# Antibody Fv substitutions against transcription elongation factor 1 homolog

Target, a metazoan transcription elongation factor 1 homolog: MGQRKSKPKPPPKKKMTGILETQFTCPFCNHEKSCDVKMDRARNTGVISCTVCLEDFQTPIKCQSESVDVYSDWIDAFEAANQ

Starting Fv: VH: QVQLVESGPALVKPTQTLTLTCSFSGFSLSDSDLIISWIRQPPGKALEWLALIYSYDIKEYSSSLKTRLTISKDTSKSQVVLTMTNMDPVDTATYYCARIEKYREEGSVAFDLWGRGTLVTVSS VL: QPVLTQPPSASGTPGQRVTISCSGSSSFPSDYSASWYQQVPGTAPKLLIYGNSNRPSGVPDRFSGSKSATSASLAISGLQSEDEADYYCAATGTSDGNTIVFGGGTKLTVL

A model of the two together, with the target as the first chain:
Amino acid sequence: MGQRKSKPKPPPKKKMTGILETQFTCPFCNHEKSCDVKMDRARNTGVISCTVCLEDFQTPIKCQSESVDVYSDWIDAFEAANQ
Amino acid sequence: QVQLVESGPALVKPTQTLTLTCSFSGFSLSDSDLIISWIRQPPGKALEWLALIYSYDIKEYSSSLKTRLTISKDTSKSQVVLTMTNMDPVDTATYYCARIEKYREEGSVAFDLWGRGTLVTVSS
Amino acid sequence: QPVLTQPPSASGTPGQRVTISCSGSSSFPSDYSASWYQQVPGTAPKLLIYGNSNRPSGVPDRFSGSKSATSASLAISGLQSEDEADYYCAATGTSDGNTIVFGGGTKLTVL
């Protein structure tokens, strides 16, 4: 990475601490845009919950993990439990 | 015998911080499905939801009161604690803690267990 | 802001059937699930109905619930004097509002 002039930053995304994300569909109740993800990087833990049916899930995360990775783990766990 | 018991001051002066404790018996804070909530009811008025906490420290707050509320748990004492800052006479109410049960077959929730409530009066 | 609207009062005579409505504002999804609570004056609320129509153990079958679209209903058949109480509906809200919303409550008088 040289000392080149960088292009303008994109607008901030809603991945900040304390801001609830609702873009995911809950696997239990199927409500769209109902799931909130919180990333606890100090404990390497991601948690997700549905604001409608209050189901929740916790999974380990890595420093590069994103909210979608927590959701994907939840879907995998849900599918495994319902086979 | 499963129960919830609220405790805290009966009288609070305006601007003070209220601290309420919900103590459980007959079930465990380590239950991964446990959700505890606070609800208040001003005298002669409707129930108002305040906050909830999951076993894994996921917390939700009433949108109109969230800047004044903090919910936390103390696993070693089997307690959930609510603090509410900057109390005002309009905050005079009976404060309840309650358990939220998840009805997975239905995809629904409800408050299946309530404490008896504790009256908090805010006066000058 | 999600809102659940109930009539402020209802009344009936012993043996009658009474219904209490609970209407969700347009910000609720049409398939929200309602719960119902009875509160005898001076006591804590007690769960009567969950998931629109299900009774927990210990609730008499003369209490029933139903829901269509944005409107939930509690029915009490064979009305008794001990049914004189306040009745609240509740539901989960939306992601941009309160997680839990209570209705304004209905005071039921048994004449």
């Amino acid at each position: 990475m040289g000392q080149r002039k960088s292009k303008p930053k994109p607008p901030p995304k809603k991945k900040m601490t304390g801001i609830l994300e609702t873009q995911f569909t809950c696997p239990f109740c199927n409500h769209e845009k109902s799931c909130d993800v919180k990333m606890d990087r100090a404990r390497n833990t991601g948690v997700i919950s549905c604001t409608v049916c209050l189901e929740d899930f916790q999974t380990p995360i890595k420093c590069q993990s994103e909210s979608v990775d927590v959701y994907s783990d939840w879907i995998d766990a849900f599918e495994a439990a319902n086979q | 015998q499963v129960q919830l018991v609220e405790s805290g001051p009966a009288l609070v002066k305006p601007t003070q911080t209220l601290t309420l404790t919900c103590s459980f018996s007959g079930f465990s804070l380590s239950d991964s499905d446990l959700i505890i909530s606070w609800i208040r009811q001003p005298p002669g008025k409707a129930l108002e939801w305040l906050a909830l906490i999951y076993s894994y420290d996921i917390k939700e707050y009433s949108s109109s009161l969230k800047t004044r509320l903090t919910i936390s748990k103390d696993t070693s004492k089997s307690q959930v604690v609510l603090t509410m800052t900057n109390m005002d006479p309009v905050d005079t109410a009976t404060y309840y803690c309650a358990r939220i049960e998840k009805y997975r077959e239905e995809g629904s929730v409800a408050f299946d267990l309530w404490g008896r409530g504790t009256l908090v009066t805010v006066s000058s | 802001q999600p809102v659940l609207t109930q009539p402020p009062s209802a009344s009936g005579t012993p043996g009658q059937r009474v219904t209490i409505s609970c209407s969700g504002s347009s910000s609720f999804p049409s398939d929200y699930s309602a719960s119902w609570y009875q509160q005898v004056p001076g006591t804590a609320p007690k769960l009567l109905i969950y998931g629109n129509s299900n009774r927990p153990s210990g609730v008499p079958d003369r209490f029933s619930g139903s829901k269509s679209a944005t409107s939930a209903s509690l029915a009490i058949s064979g009305l008794q004097s001990e049914d004189e109480a306040d009745y609240y509906c509740a539901a989960t809200g939306t992601s941009d509002g309160n997680t839990i919303v209570f209705g304004g409550g209905t005071k039921l008088t048994v004449l």

The site centers on target residues Val52 to Asp56, with His31 and Asp36 also near the antibody. Target Leu54 is surrounded by heavy Ile35, Tyr54, Ile100 and Val109 and light Thr99, while the acidic Glu55 and Asp56 face basic residues of CDR-H3.

All structures and binding effects here are predicted by computation; none is measured in a laboratory. Numbering is sequential along each chain. Each candidate is built from and compared with the reference, the best design so far.

## Light T92D/T99I

Light T92D/T99I ranks worse than the starting design and is dropped. In CDR-L3, Thr92 touches target Val52 and hydrogen-bonds to its backbone, while Thr99 rests against target Leu54. The candidate has no reliable docking geometry. A charge beside a nonpolar residue or the bulkier isoleucine could be responsible.

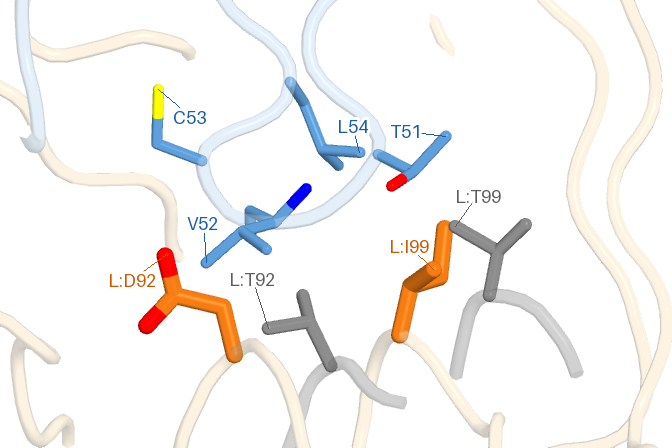
Light T92D/T99I near target Val52 and Leu54, with old side chains gray, new ones orange and target residues blue. In every panel, a dashed line is a polar contact in that particular model; a bond that most other predictions lack is treated as absent in the text.

## Heavy Y56R/I100F

The modelled interface deteriorates with heavy Y56R/I100F. Tyr56 in CDR-H2 only grazes target Asp56 and Gln58, whereas Ile100 in CDR-H3 lies against target Leu54. Arginine might seem suited to an acidic neighbor, but the complex cannot be placed with confidence. Phenylalanine may crowd Leu54, though either substitution could be at fault.

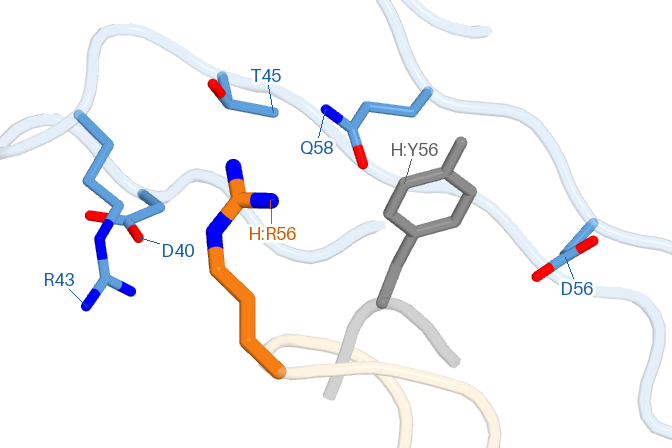
Heavy Y56R overlaid on the reference pose, near target Arg43, Asp56 and Gln58.

## Heavy K102E and light T99S

Heavy K102E with light T99S is predicted to diminish binding. Heavy Lys102 forms salt bridges with target Glu55 and Asp56, so glutamate would turn attraction into repulsion. Serine also removes a methyl group near target Leu54. Charge reversal seems the likelier cause, but the uncertain pose cannot confirm it.

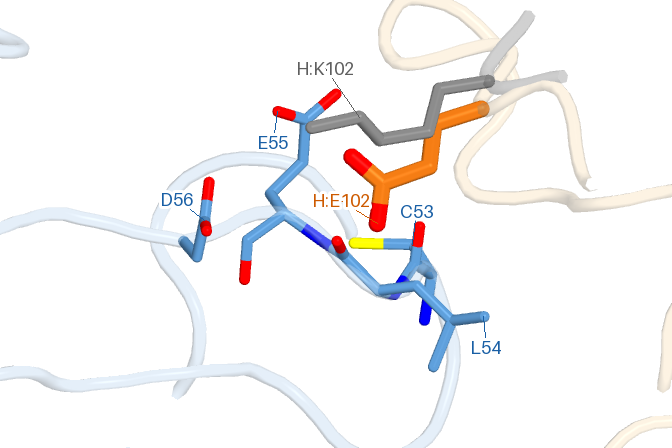
Heavy K102E overlaid on the reference pose, beside target Glu55 and Asp56.

## Light D31Y/T92W

Light D31Y/T92W ranks worse. Asp31 in CDR-L1 hydrogen-bonds to target His31, and Thr92 bonds to the backbone of target Val52. Large rings may be unable to reproduce these short polar links. No dependable complex emerges, and the starting design remains the reference.

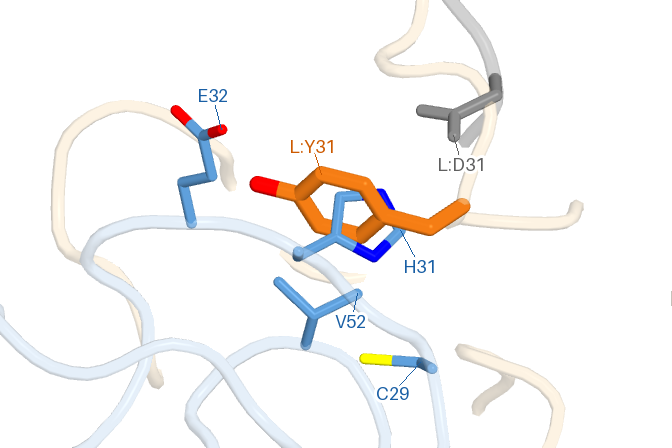
Light D31Y overlaid on the reference pose, near target His31 and Val52.

## Heavy Y54I/E106Y

With heavy Y54I/E106Y, the modelled interface improves, and this candidate becomes the reference. Ile54 in CDR-H2 keeps contact with target Leu54 but gives up the tyrosine's backbone hydrogen bond and its contact with target Asp56. Position 106 in CDR-H3 has no consistent partner before or after.

Nearby, heavy Tyr56 now meets target Arg43, and heavy Asp57 forms a salt bridge with it while approaching the like-charged target Asp40. CDR-H2 may settle differently around the smaller residue, or removing a glutamate may suit this acidic site; the two effects are not separated.

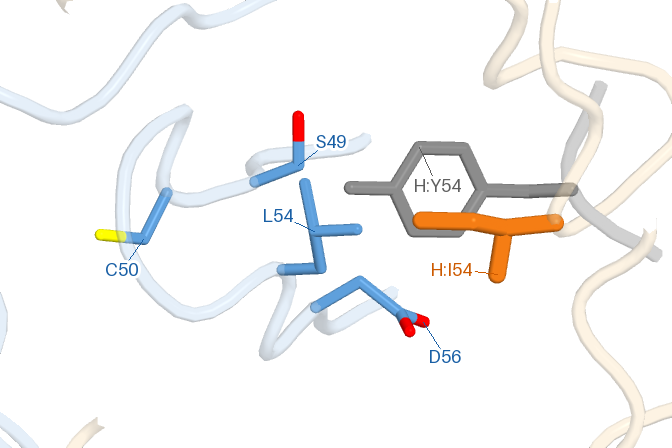
Heavy Y54I beside target Leu54 and Asp56.

## Light Y32F

Light Y32F is predicted to be harmless but no help, and is not kept. Tyr32 in CDR-L1 touches target Val52, whereas phenylalanine makes no lasting contact. Light Asp31 still hydrogen-bonds to target His31, though no longer through the backbone. The tyrosine hydroxyl appears dispensable.

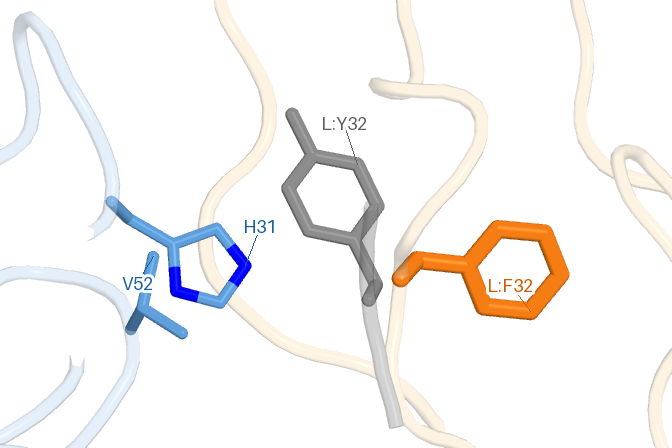
Light Y32F near target His31 and Val52.

## Heavy I35F/I100L

Heavy I35F/I100L ranks far worse. Both isoleucines, in CDR-H1 and CDR-H3, press against target Leu54, and the candidate has no well-defined binding mode. Since both replacements are hydrophobic, the result suggests that size and branching matter in this pocket.

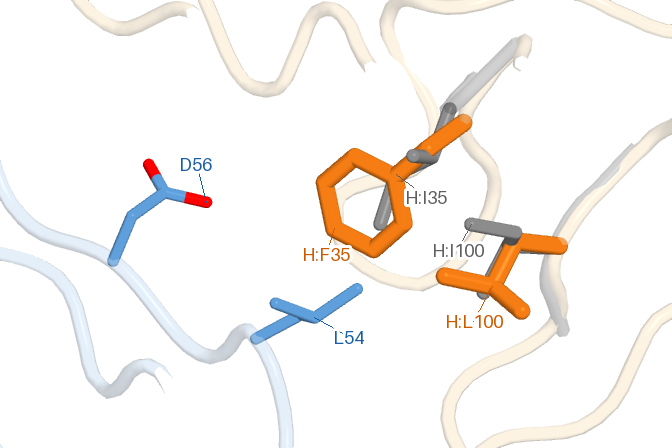
Heavy I35F/I100L overlaid on the reference pose, with target Leu54 and Asp56.

## Heavy R104Y and light G93T

Heavy R104Y with light G93T is predicted to be very harmful. Heavy Arg104 lies against target Phe28 and forms a salt bridge with target Glu55, which tyrosine cannot do. Light Gly93 just brushes target Thr51, and a branched side chain could strain CDR-L3. With the docking unresolved, both explanations remain open.

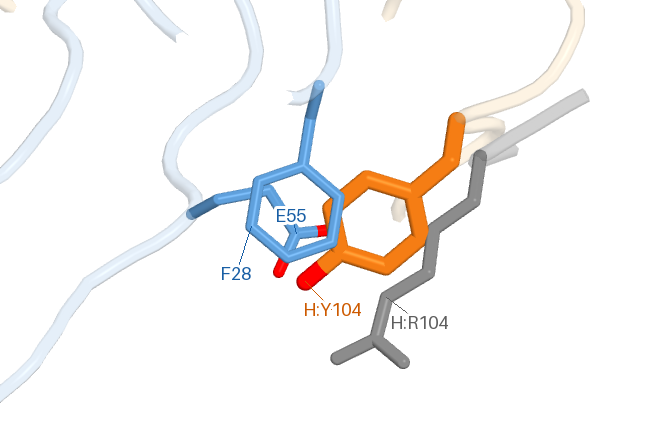
Heavy R104Y overlaid on the reference pose, near target Phe28 and Glu55.

## Heavy I54N and light T92V

The modelled interface deteriorates sharply under heavy I54N and light T92V. Asparagine puts a polar amide where isoleucine touches target Leu54. Valine preserves threonine's shape beside target Val52 but lacks the hydroxyl that probably supplies the bond to its backbone. Either mismatch could explain why no credible pose is found.

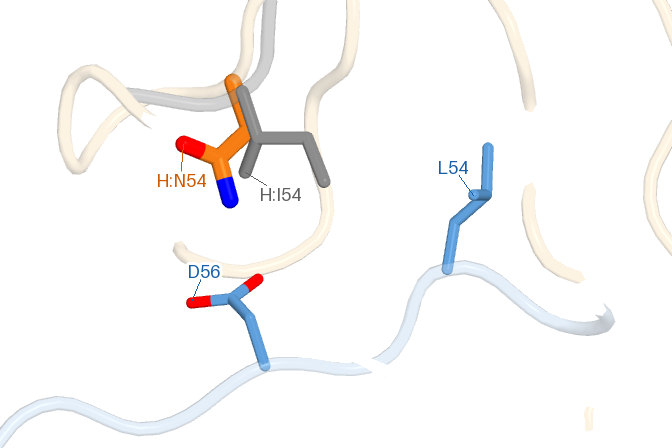
Heavy I54N overlaid on the reference pose, beside target Leu54 and Asp56.

## Heavy G107A

Heavy G107A leaves the ranking essentially unchanged and is set aside. Gly107 in CDR-H3 skims target Cys29, Val52 and Cys53. Alanine makes firmer contact with Cys29, but heavy Tyr56 loses touch with target Arg43, so the changes may cancel.

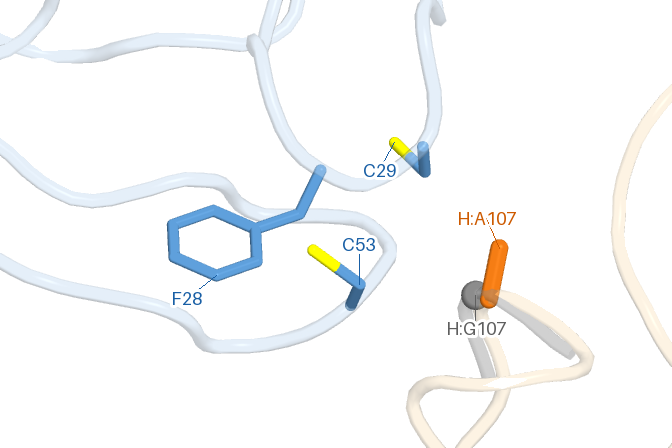
Heavy G107A near target Phe28, Cys29 and Cys53.

## Heavy E60Y and light Y32R

Heavy E60Y with light Y32R is predicted to boost binding, and both enter the reference. Heavy Glu60 in CDR-H2 sits close to the like-charged target Asp36. Tyrosine removes that repulsion, hydrogen-bonds to target Asp36 and Ser49, and leans on target Thr51. Light Arg32 retains the contact with target Val52 and adds a hydrogen bond to target His31. Both look useful, but their shares of the gain are unknown.

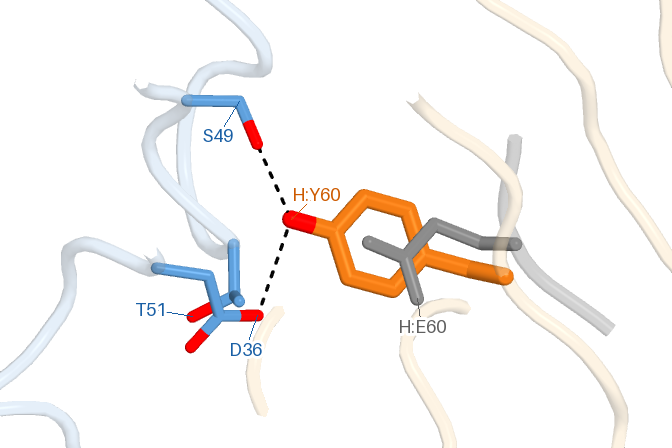
Heavy E60Y with target Asp36, Ser49 and Thr51.

## Heavy D57L

Heavy D57L ranks better and is carried forward. Asp57 in CDR-H2 touches target Val47 and pairs with target Arg43, but also lies near target Asp40. Leucine gives up the salt bridge and rests against both Val47 and Asp40, while heavy Tyr56 gains a hydrogen bond to Asp40. Relief of repulsion and a better nonpolar fit apparently outweigh the lost ion pair.

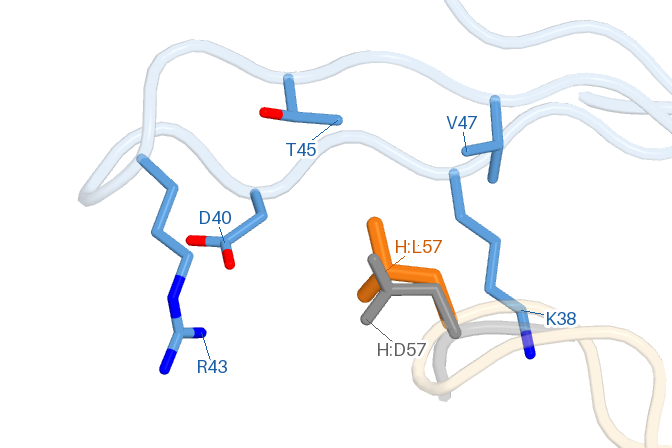
Heavy D57L among target Asp40, Arg43 and Val47.

## Heavy G107S

Predicted binding holds roughly steady with heavy G107S, so glycine stays. Glycine makes only glancing contact with target Cys53, whereas serine reaches target Cys29. As with alanine, a small side chain seems to fit without adding much.

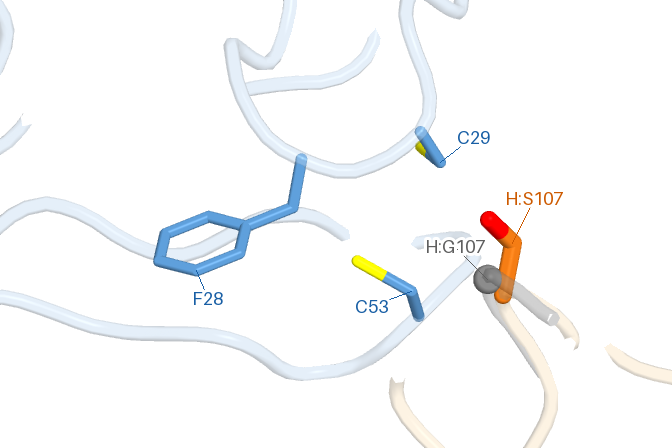
Heavy G107S near target Phe28, Cys29 and Cys53.

## Light T94N

Light T94N ranks about level with the reference and is not adopted. Neither threonine nor asparagine at this CDR-L3 position consistently touches the target, which probably explains the indifference.

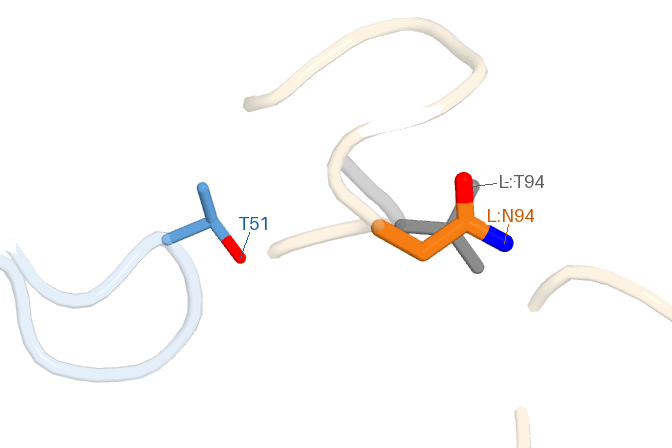
Light T94N with target Thr51.

## Heavy L52F and light D31E

Heavy L52F with light D31E is predicted to be neutral, leaving the reference unchanged. In CDR-H2, phenylalanine turns leucine's marginal contact with target Leu54 into a full one. Light Asp31 lies against target His31, whereas Glu31 makes a backbone hydrogen bond to it. The contacts do not explain the lack of gain.

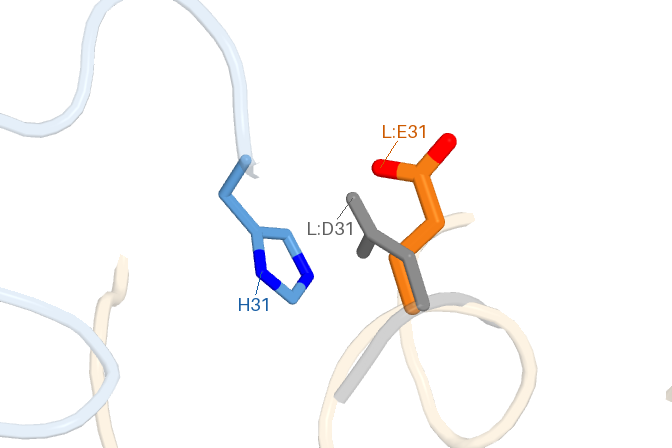
Light D31E beside target His31.

## Light T92L/G93T

Light T92L/G93T is predicted to diminish binding severely and is dropped. Leu92 still touches target Val52 but loses the hydrogen bond to its backbone. Thr93 loses glycine's faint contact with target Thr51, and heavy Ile54 gains contact with target Leu54. The missing bond is a plausible cause, though G93T also appears in another candidate that ranks far worse.

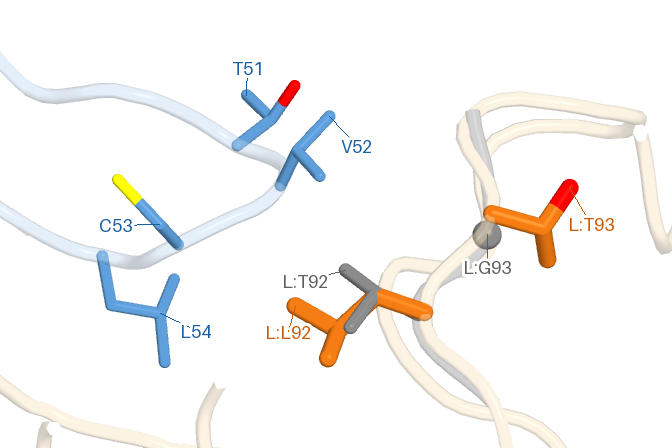
Light T92L/G93T near target Thr51, Val52 and Leu54.

## The resulting design

The best design is the D57L candidate, carrying heavy Y54I/D57L/E60Y/E106Y and light Y32R. It ranks far better than the start, and its predicted interface is moderately confident.

Final Fv: VH: QVQLVESGPALVKPTQTLTLTCSFSGFSLSDSDLIISWIRQPPGKALEWLALIISYLIKYYSSSLKTRLTISKDTSKSQVVLTMTNMDPVDTATYYCARIEKYREYGSVAFDLWGRGTLVTVSS VL: QPVLTQPPSASGTPGQRVTISCSGSSSFPSDRSASWYQQVPGTAPKLLIYGNSNRPSGVPDRFSGSKSATSASLAISGLQSEDEADYYCAATGTSDGNTIVFGGGTKLTVL

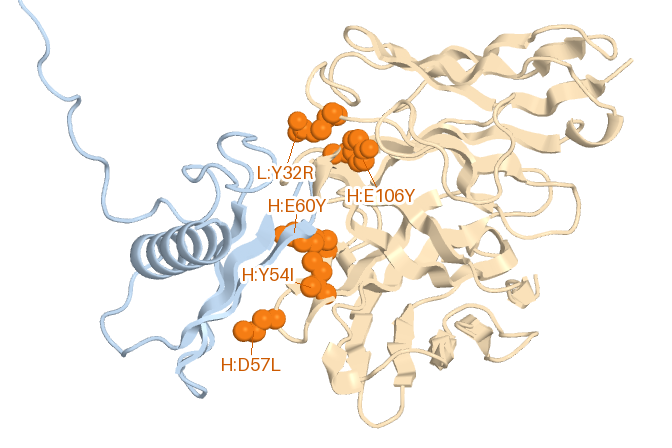
The final complex, with the target pale blue, the antibody pale orange and side chains that differ from the start as orange spheres.

## What the predictions favor

The predictions favor a close-fitting hydrophobic surround for target Leu54, retaining heavy Ile35, Ile100 and Val109. They also favor positive charges at heavy Lys102 and Arg104, facing the acidic patch of target Glu55 and Asp56. Near target Val52 and His31, the preferred arrangement has light Thr92 bonding to the Val52 backbone, Gly93 beside it, and Arg32 reaching both target residues.

Along the target strands, uncharged CDR-H2 side chains fare best: heavy Ile54 near target Asp56, Leu57 and Ile58 against target Val47, and Tyr56 and Tyr60 hydrogen-bonding to target Asp40 and Asp36, respectively.

The main things to avoid are acidic residues facing the target's carboxylates, aromatic rings at heavy 35 or 100, and replacement of light Thr92 or Gly93. These warnings rest on paired substitutions, except for the acid at heavy 57, which is removed on its own. Small changes at heavy 107 and light 94 are tolerated but bring no predicted gain.